An arginine near the end of a helix marks this site on the WYL domain-containing protein from Oscillatoriales: the starting nanobody both rests against it and hydrogen-bonds to its backbone. All structures and binding outcomes here come from computation, not measurement.

Target: MFNEKTIEKIRASIFIALGDKDFFTRSQLLEALNRTGLKISSSQFTRDVELLSQCNIKGFTHFKYDKGYDRKSCEAMIAYRSLATSRGRAQAVYHLNTIIDLLEDNDNEQRSDYTTIECEATTVC

Starting nanobody: QVQLVESGGGLVRTGGSLRLSCAASGSLSGDLFFKWYRQAPGLQREWIATINDDGNTGYASSVEGRFTGSRENEETVYLYLNNLEPEDTAVYYCEVFDIRTLRSYWGQGTQVTVSS

Numbering is sequential along each chain, not by an antibody scheme. That arginine is target Arg35, met by the binder's framework Trp47 and CDR2 Thr50. CDR3 lies along the target helix bearing Glu8, Ala12, Phe15 and Ile16, while binder aspartates pair with target Lys5 and Lys9. Every swap is made in the binder, on the current lead, which stays in place unless a candidate beats it.

Changing phenylalanine 33 to leucine in CDR1 is predicted to weaken binding greatly. The ring lies against target Ile16 and Thr36, and without it the binder cannot be placed reliably. Leucine may be too small to span the two.

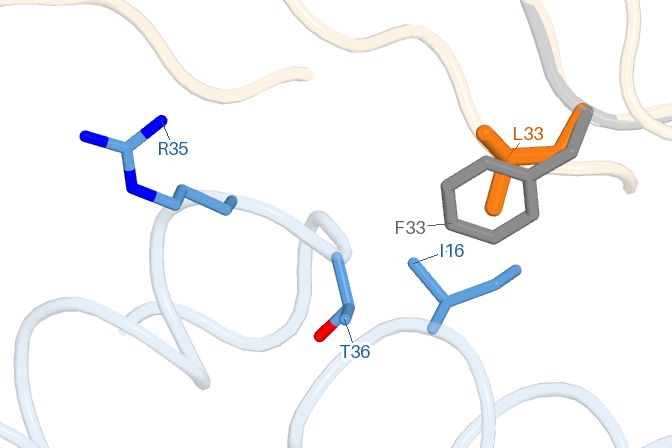
Phenylalanine 33 to leucine, overlaid on the earlier pose, with the old side chain gray, the new one orange and target Ile16, Arg35 and Thr36 blue. These views use one predicted model apiece and draw its polar contacts as dashes; a bond that most other predictions lack is treated as absent in the text.

A candidate combining aspartate 31 to methionine, phenylalanine 33 to isoleucine and arginine 100 to leucine underperforms badly in silico. It gives up the ring and the salt bridges to target Lys5 and Glu8, and no dependable pose emerges.

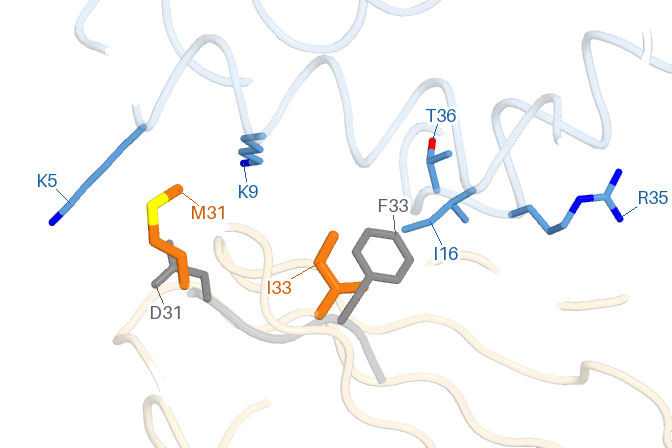
Phenylalanine 33 to isoleucine and aspartate 31 to methionine, with target Lys5, Lys9, Ile16 and Thr36.

The calculation strongly disfavors phenylalanine 33 to alanine with arginine 100 to valine. The binding mode becomes uncertain. A methyl group is unlikely to bridge target Ile16 and Thr36, and valine has no charge to offer target Glu8.

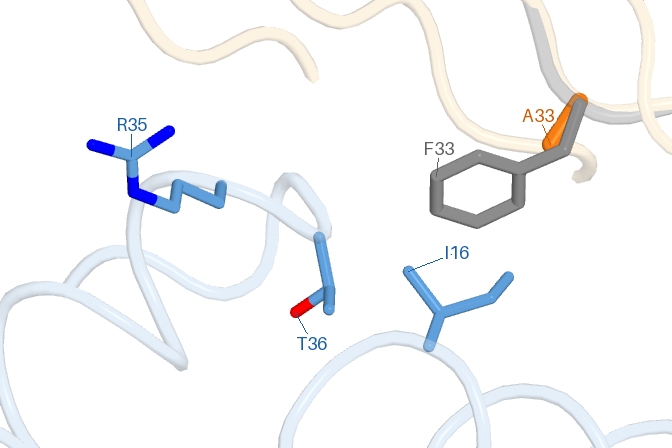
Phenylalanine 33 to alanine, overlaid on the earlier pose beside target Ile16, Arg35 and Thr36.

In CDR2, aspartate 54 to glycine with glycine 58 to aspartate is predicted to weaken binding sharply. The first swap removes a salt bridge to target Lys9, and the second adds a charged side chain where glycine grazes target Asn34 and Gly37. With no trustworthy pose, either could be responsible.

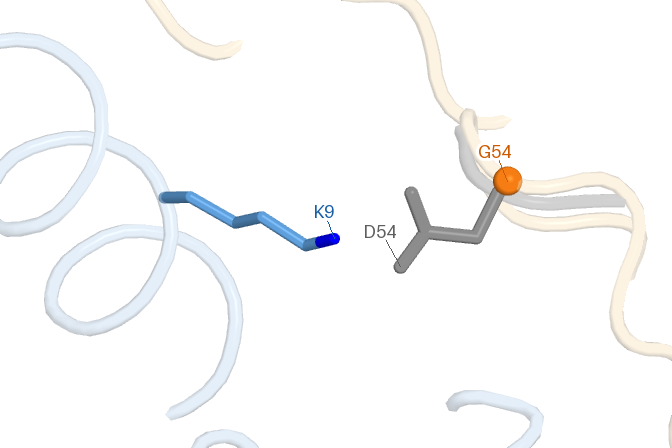
Aspartate 54 to glycine, overlaid on the earlier pose near target Lys9.

In CDR3, phenylalanine 97 to threonine with leucine 102 to tryptophan underperforms by a wide margin in silico. Both original residues cover target Ala12 and Phe15, and the phenylalanine also reaches target Ile16. A small polar group beside a bulky ring may fit this nonpolar patch poorly, though the new contacts are unresolved.

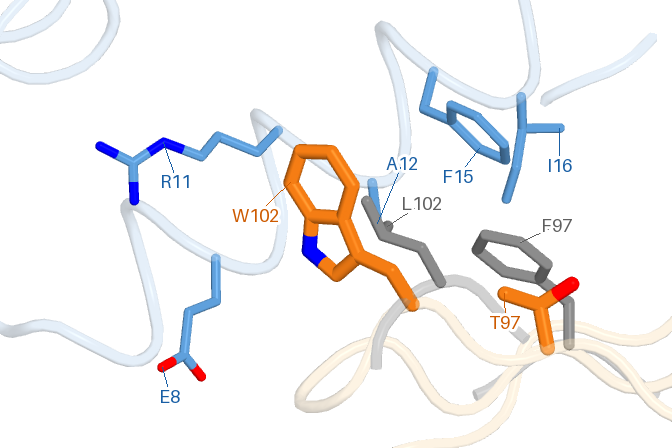
Leucine 102 to tryptophan and phenylalanine 97 to threonine, with target Ala12, Phe15 and Ile16.

Aspartate 53 to glutamate with aspartate 54 to asparagine is favored by the calculation. Both aspartates form salt bridges to target Lys9; afterwards, binder Glu53 lies against that lysine and binder Asn54 hydrogen-bonds to it. Less crowding of negative charge may help, although neither swap is tested alone. Both enter the current lead.

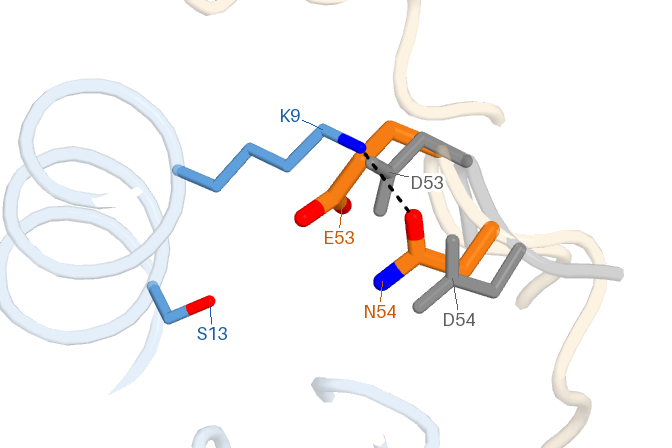
Aspartate 53 to glutamate and aspartate 54 to asparagine, with target Lys9 and Ser13.

Predicted binding weakens greatly with aspartate 31 to tyrosine plus leucine 102 to phenylalanine. In the current lead, the aspartate pairs with target Lys5 and Lys9, and the leucine sits on target Ala12. The candidate has no settled pose, perhaps through lost charge, added bulk or both.

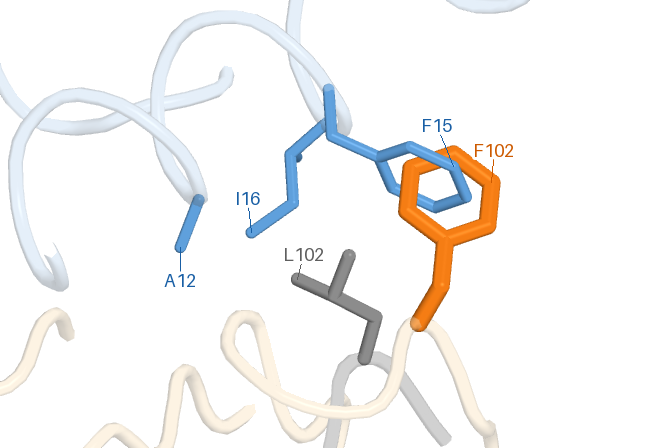
Leucine 102 to phenylalanine, overlaid on the earlier pose by target Ala12, Phe15 and Ile16.

Together, asparagine 56 to glycine, isoleucine 99 to alanine and leucine 102 to phenylalanine are heavily disfavored by the calculation. The shortened residues lose their close fit to target Gly37, Lys9 and Ala12, while the new ring meets target Arg11 and Phe15 instead of Ala12. Elsewhere, binder Phe33 trades target Thr36 for Ala12, and binder Asn54 loses its hydrogen bond. New contacts from binder Asp31 and Asn52 evidently do not compensate.

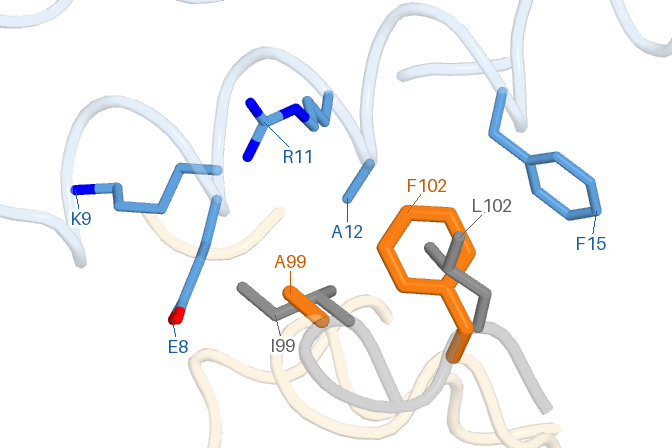
Leucine 102 to phenylalanine and isoleucine 99 to alanine, with target Lys9, Arg11, Ala12 and Phe15.

A candidate carrying phenylalanine 33 to leucine, lysine 35 to tyrosine and arginine 100 to glutamine underperforms severely in silico. It cannot be positioned with confidence. The leucine swap, already costly alone, could suffice to explain this. Glutamine also forfeits the salt bridge to target Glu8, and tyrosine adds bulk where the lysine skims target Ile16 and Arg35.

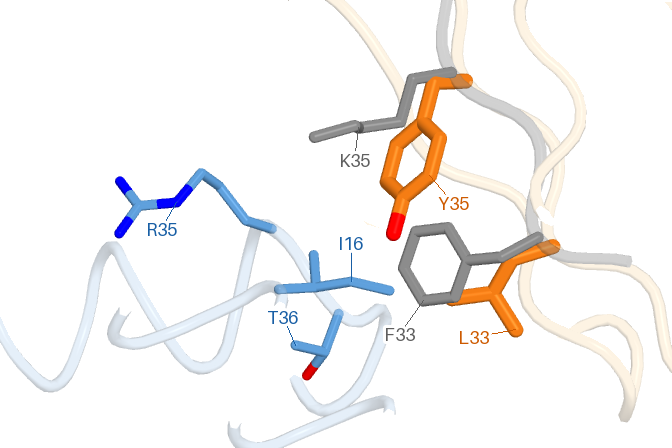
Phenylalanine 33 to leucine and lysine 35 to tyrosine, with target Ile16, Arg35 and Thr36.

On its own, isoleucine 99 to valine is predicted to weaken binding markedly. Isoleucine rests on target Lys9 and Ala12, and trimming one carbon leaves no reliable pose. The contacts do not explain so large an effect.

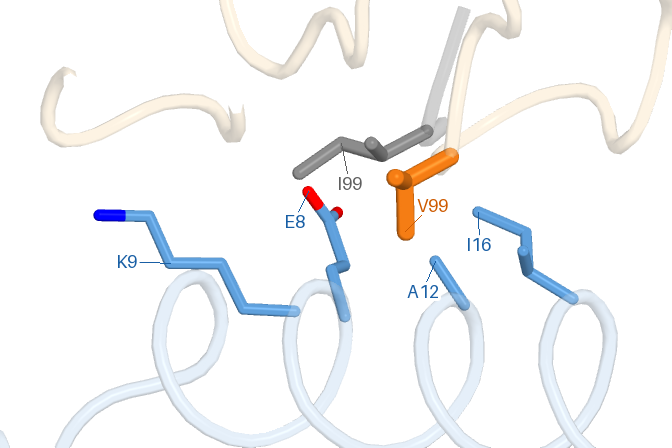
Isoleucine 99 to valine, overlaid on the earlier pose with target Glu8, Lys9, Ala12 and Ile16.

Phenylalanine 97 to valine outperforms the current lead in silico. The ring contacts target Phe15 and Ile16; valine keeps only the latter, and binder Leu102 takes up target Phe15. A smaller side chain may let CDR3 settle better against the helix. This swap is carried forward.

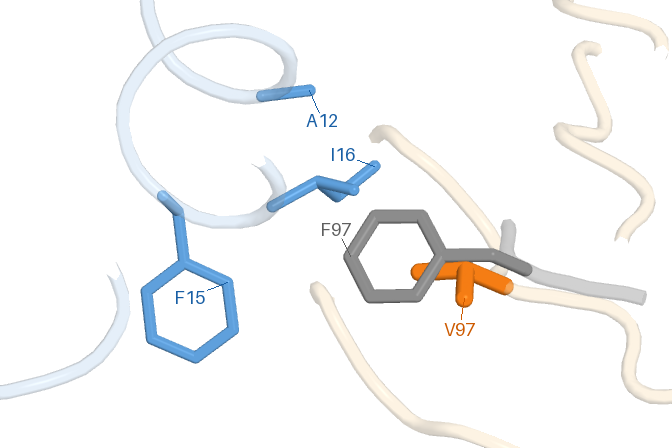
Phenylalanine 97 to valine, with target Ala12, Phe15 and Ile16.

The combination of aspartate 31 to threonine, asparagine 54 to glutamine and isoleucine 99 to proline is strongly disfavored by the calculation. The salt bridge to target Lys5 and the hydrogen bond to target Lys9 disappear. Proline only brushes target Glu8 and Ala12, so all three positions lose contact.

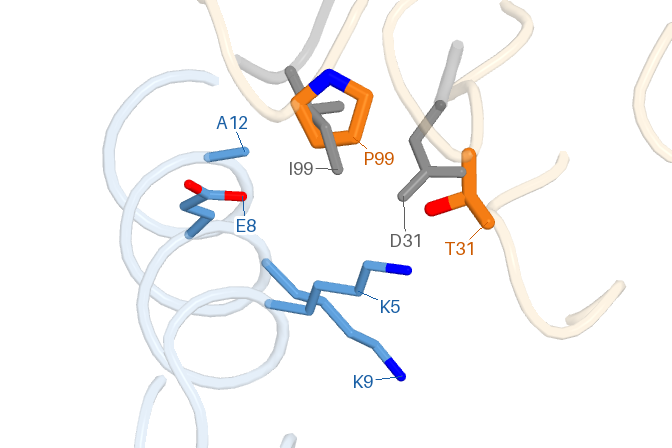
Isoleucine 99 to proline and aspartate 31 to threonine, with target Lys5, Glu8, Lys9 and Ala12.

Aspartate 31 to phenylalanine with arginine 100 to proline is predicted to weaken binding substantially. The ring lies against target Lys5 and Lys9, but the salt bridges to target Lys5 and Glu8 are gone, and binder Ile99 leaves target Lys9. Nonpolar contact seems a poor substitute for charge pairing here, and proline may also distort the loop.

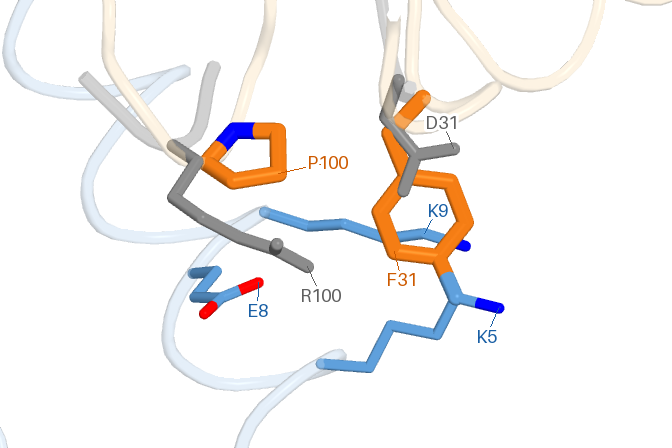
Aspartate 31 to phenylalanine and arginine 100 to proline, with target Lys5, Glu8 and Lys9.

Tyrosine 59 to phenylalanine, valine 97 to isoleucine and isoleucine 99 to valine are jointly predicted to strengthen binding. Binder position 59 keeps its backbone hydrogen bond to target Asn34, and position 97 stays on target Ile16. Binder Val99 touches target Glu8 as well as Lys9 and Ala12. That valine fares poorly alongside binder Phe97, so its effect appears to depend on its neighbors. No single swap can take the credit, and all three join the current lead.

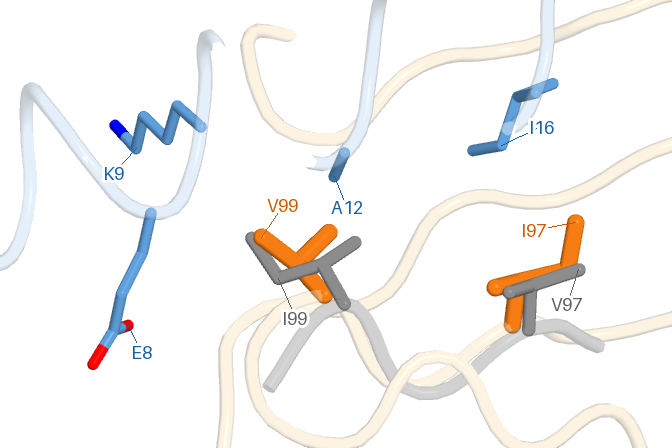
Isoleucine 99 to valine and valine 97 to isoleucine, with target Glu8, Lys9, Ala12 and Ile16.

Pairing asparagine 56 to glutamate with leucine 102 to arginine gives a candidate that greatly underperforms in silico. Asparagine's close contact with target Gly37 gives way to glancing ones with target Gly37, Leu38 and Thr85. Arginine still covers target Ala12 and Phe15, but its charge may be unwelcome on that nonpolar surface.

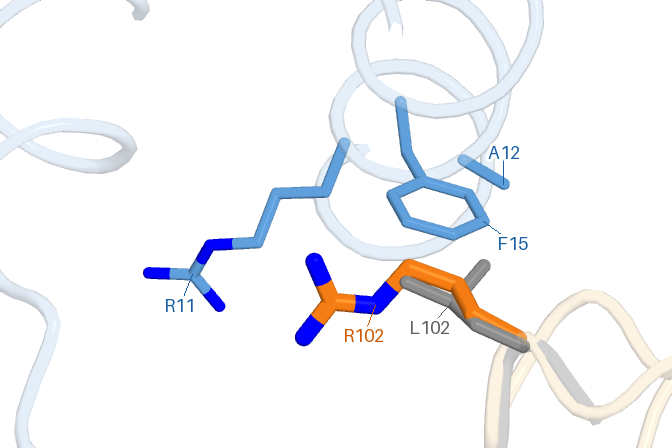
Leucine 102 to arginine, with target Arg11, Ala12 and Phe15.

The calculation heavily disfavors threonine 50 to aspartate. Threonine nestles against target Arg35 and Thr36 and hydrogen-bonds to the arginine's backbone. Aspartate yields no credible pose, plausibly because it lacks the hydroxyl donor and would bury a charge.

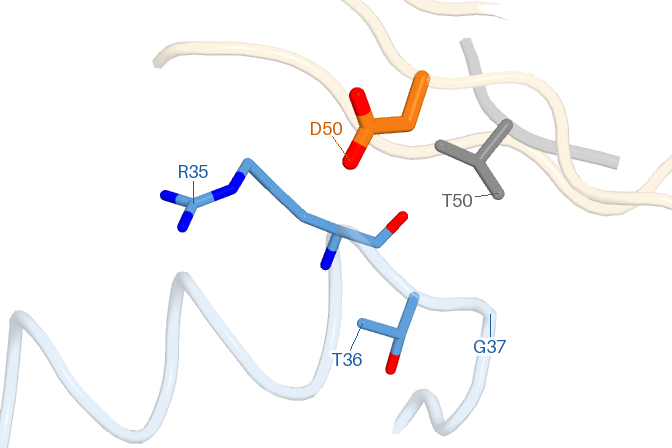
Threonine 50 to aspartate, with target Arg35, Thr36 and Gly37.

The best design overall carries Glu53, Asn54, Phe59, Ile97 and Val99. It far outperforms the starting nanobody in silico, and its interface is predicted with confidence.

Final nanobody: QVQLVESGGGLVRTGGSLRLSCAASGSLSGDLFFKWYRQAPGLQREWIATINENGNTGFASSVEGRFTGSRENEETVYLYLNNLEPEDTAVYYCEVIDVRTLRSYWGQGTQVTVSS

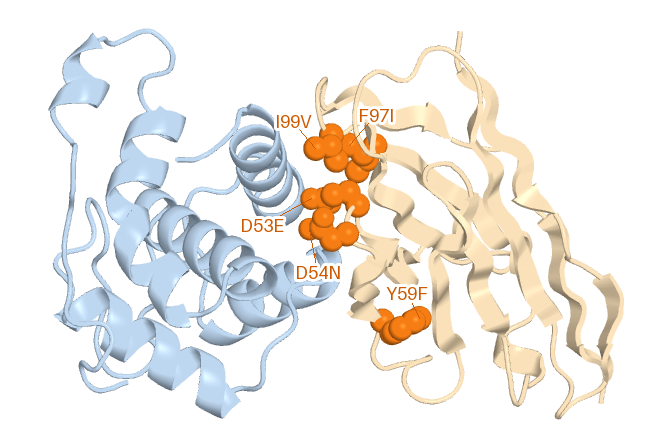
The whole final complex, with the target pale blue, the binder pale orange and side chains that differ from the start as orange spheres.

The predictions favor a binder with a closely fitted nonpolar center: Phe33 across target Ile16 and Thr36, a branched aliphatic residue at 97 on target Ile16, and Leu102 on target Ala12 and Phe15. Binder position 99 suits isoleucine or, in the company of Ile97 and Phe59, valine.

Around that center, the favored designs keep binder Asp31, Arg100 and Glu64 opposite target Lys5, Glu8 and Lys39 respectively, and meet target Lys9 with Glu53 and a neutral Asn54. They also retain the hydrogen bonds from binder Thr50 and Asn52 to the backbone of target Arg35 and Thr36, with binder Trp47 against that arginine and binder Asn56 on target Gly37.

The clearest things to avoid are shrinking binder Phe33 and making position 50 acidic. On the less direct evidence of combined swaps, the predictions also argue against removing the binder's charges at 31 and 100, placing alanine or proline at 99, or putting an aromatic or charged side chain at 102.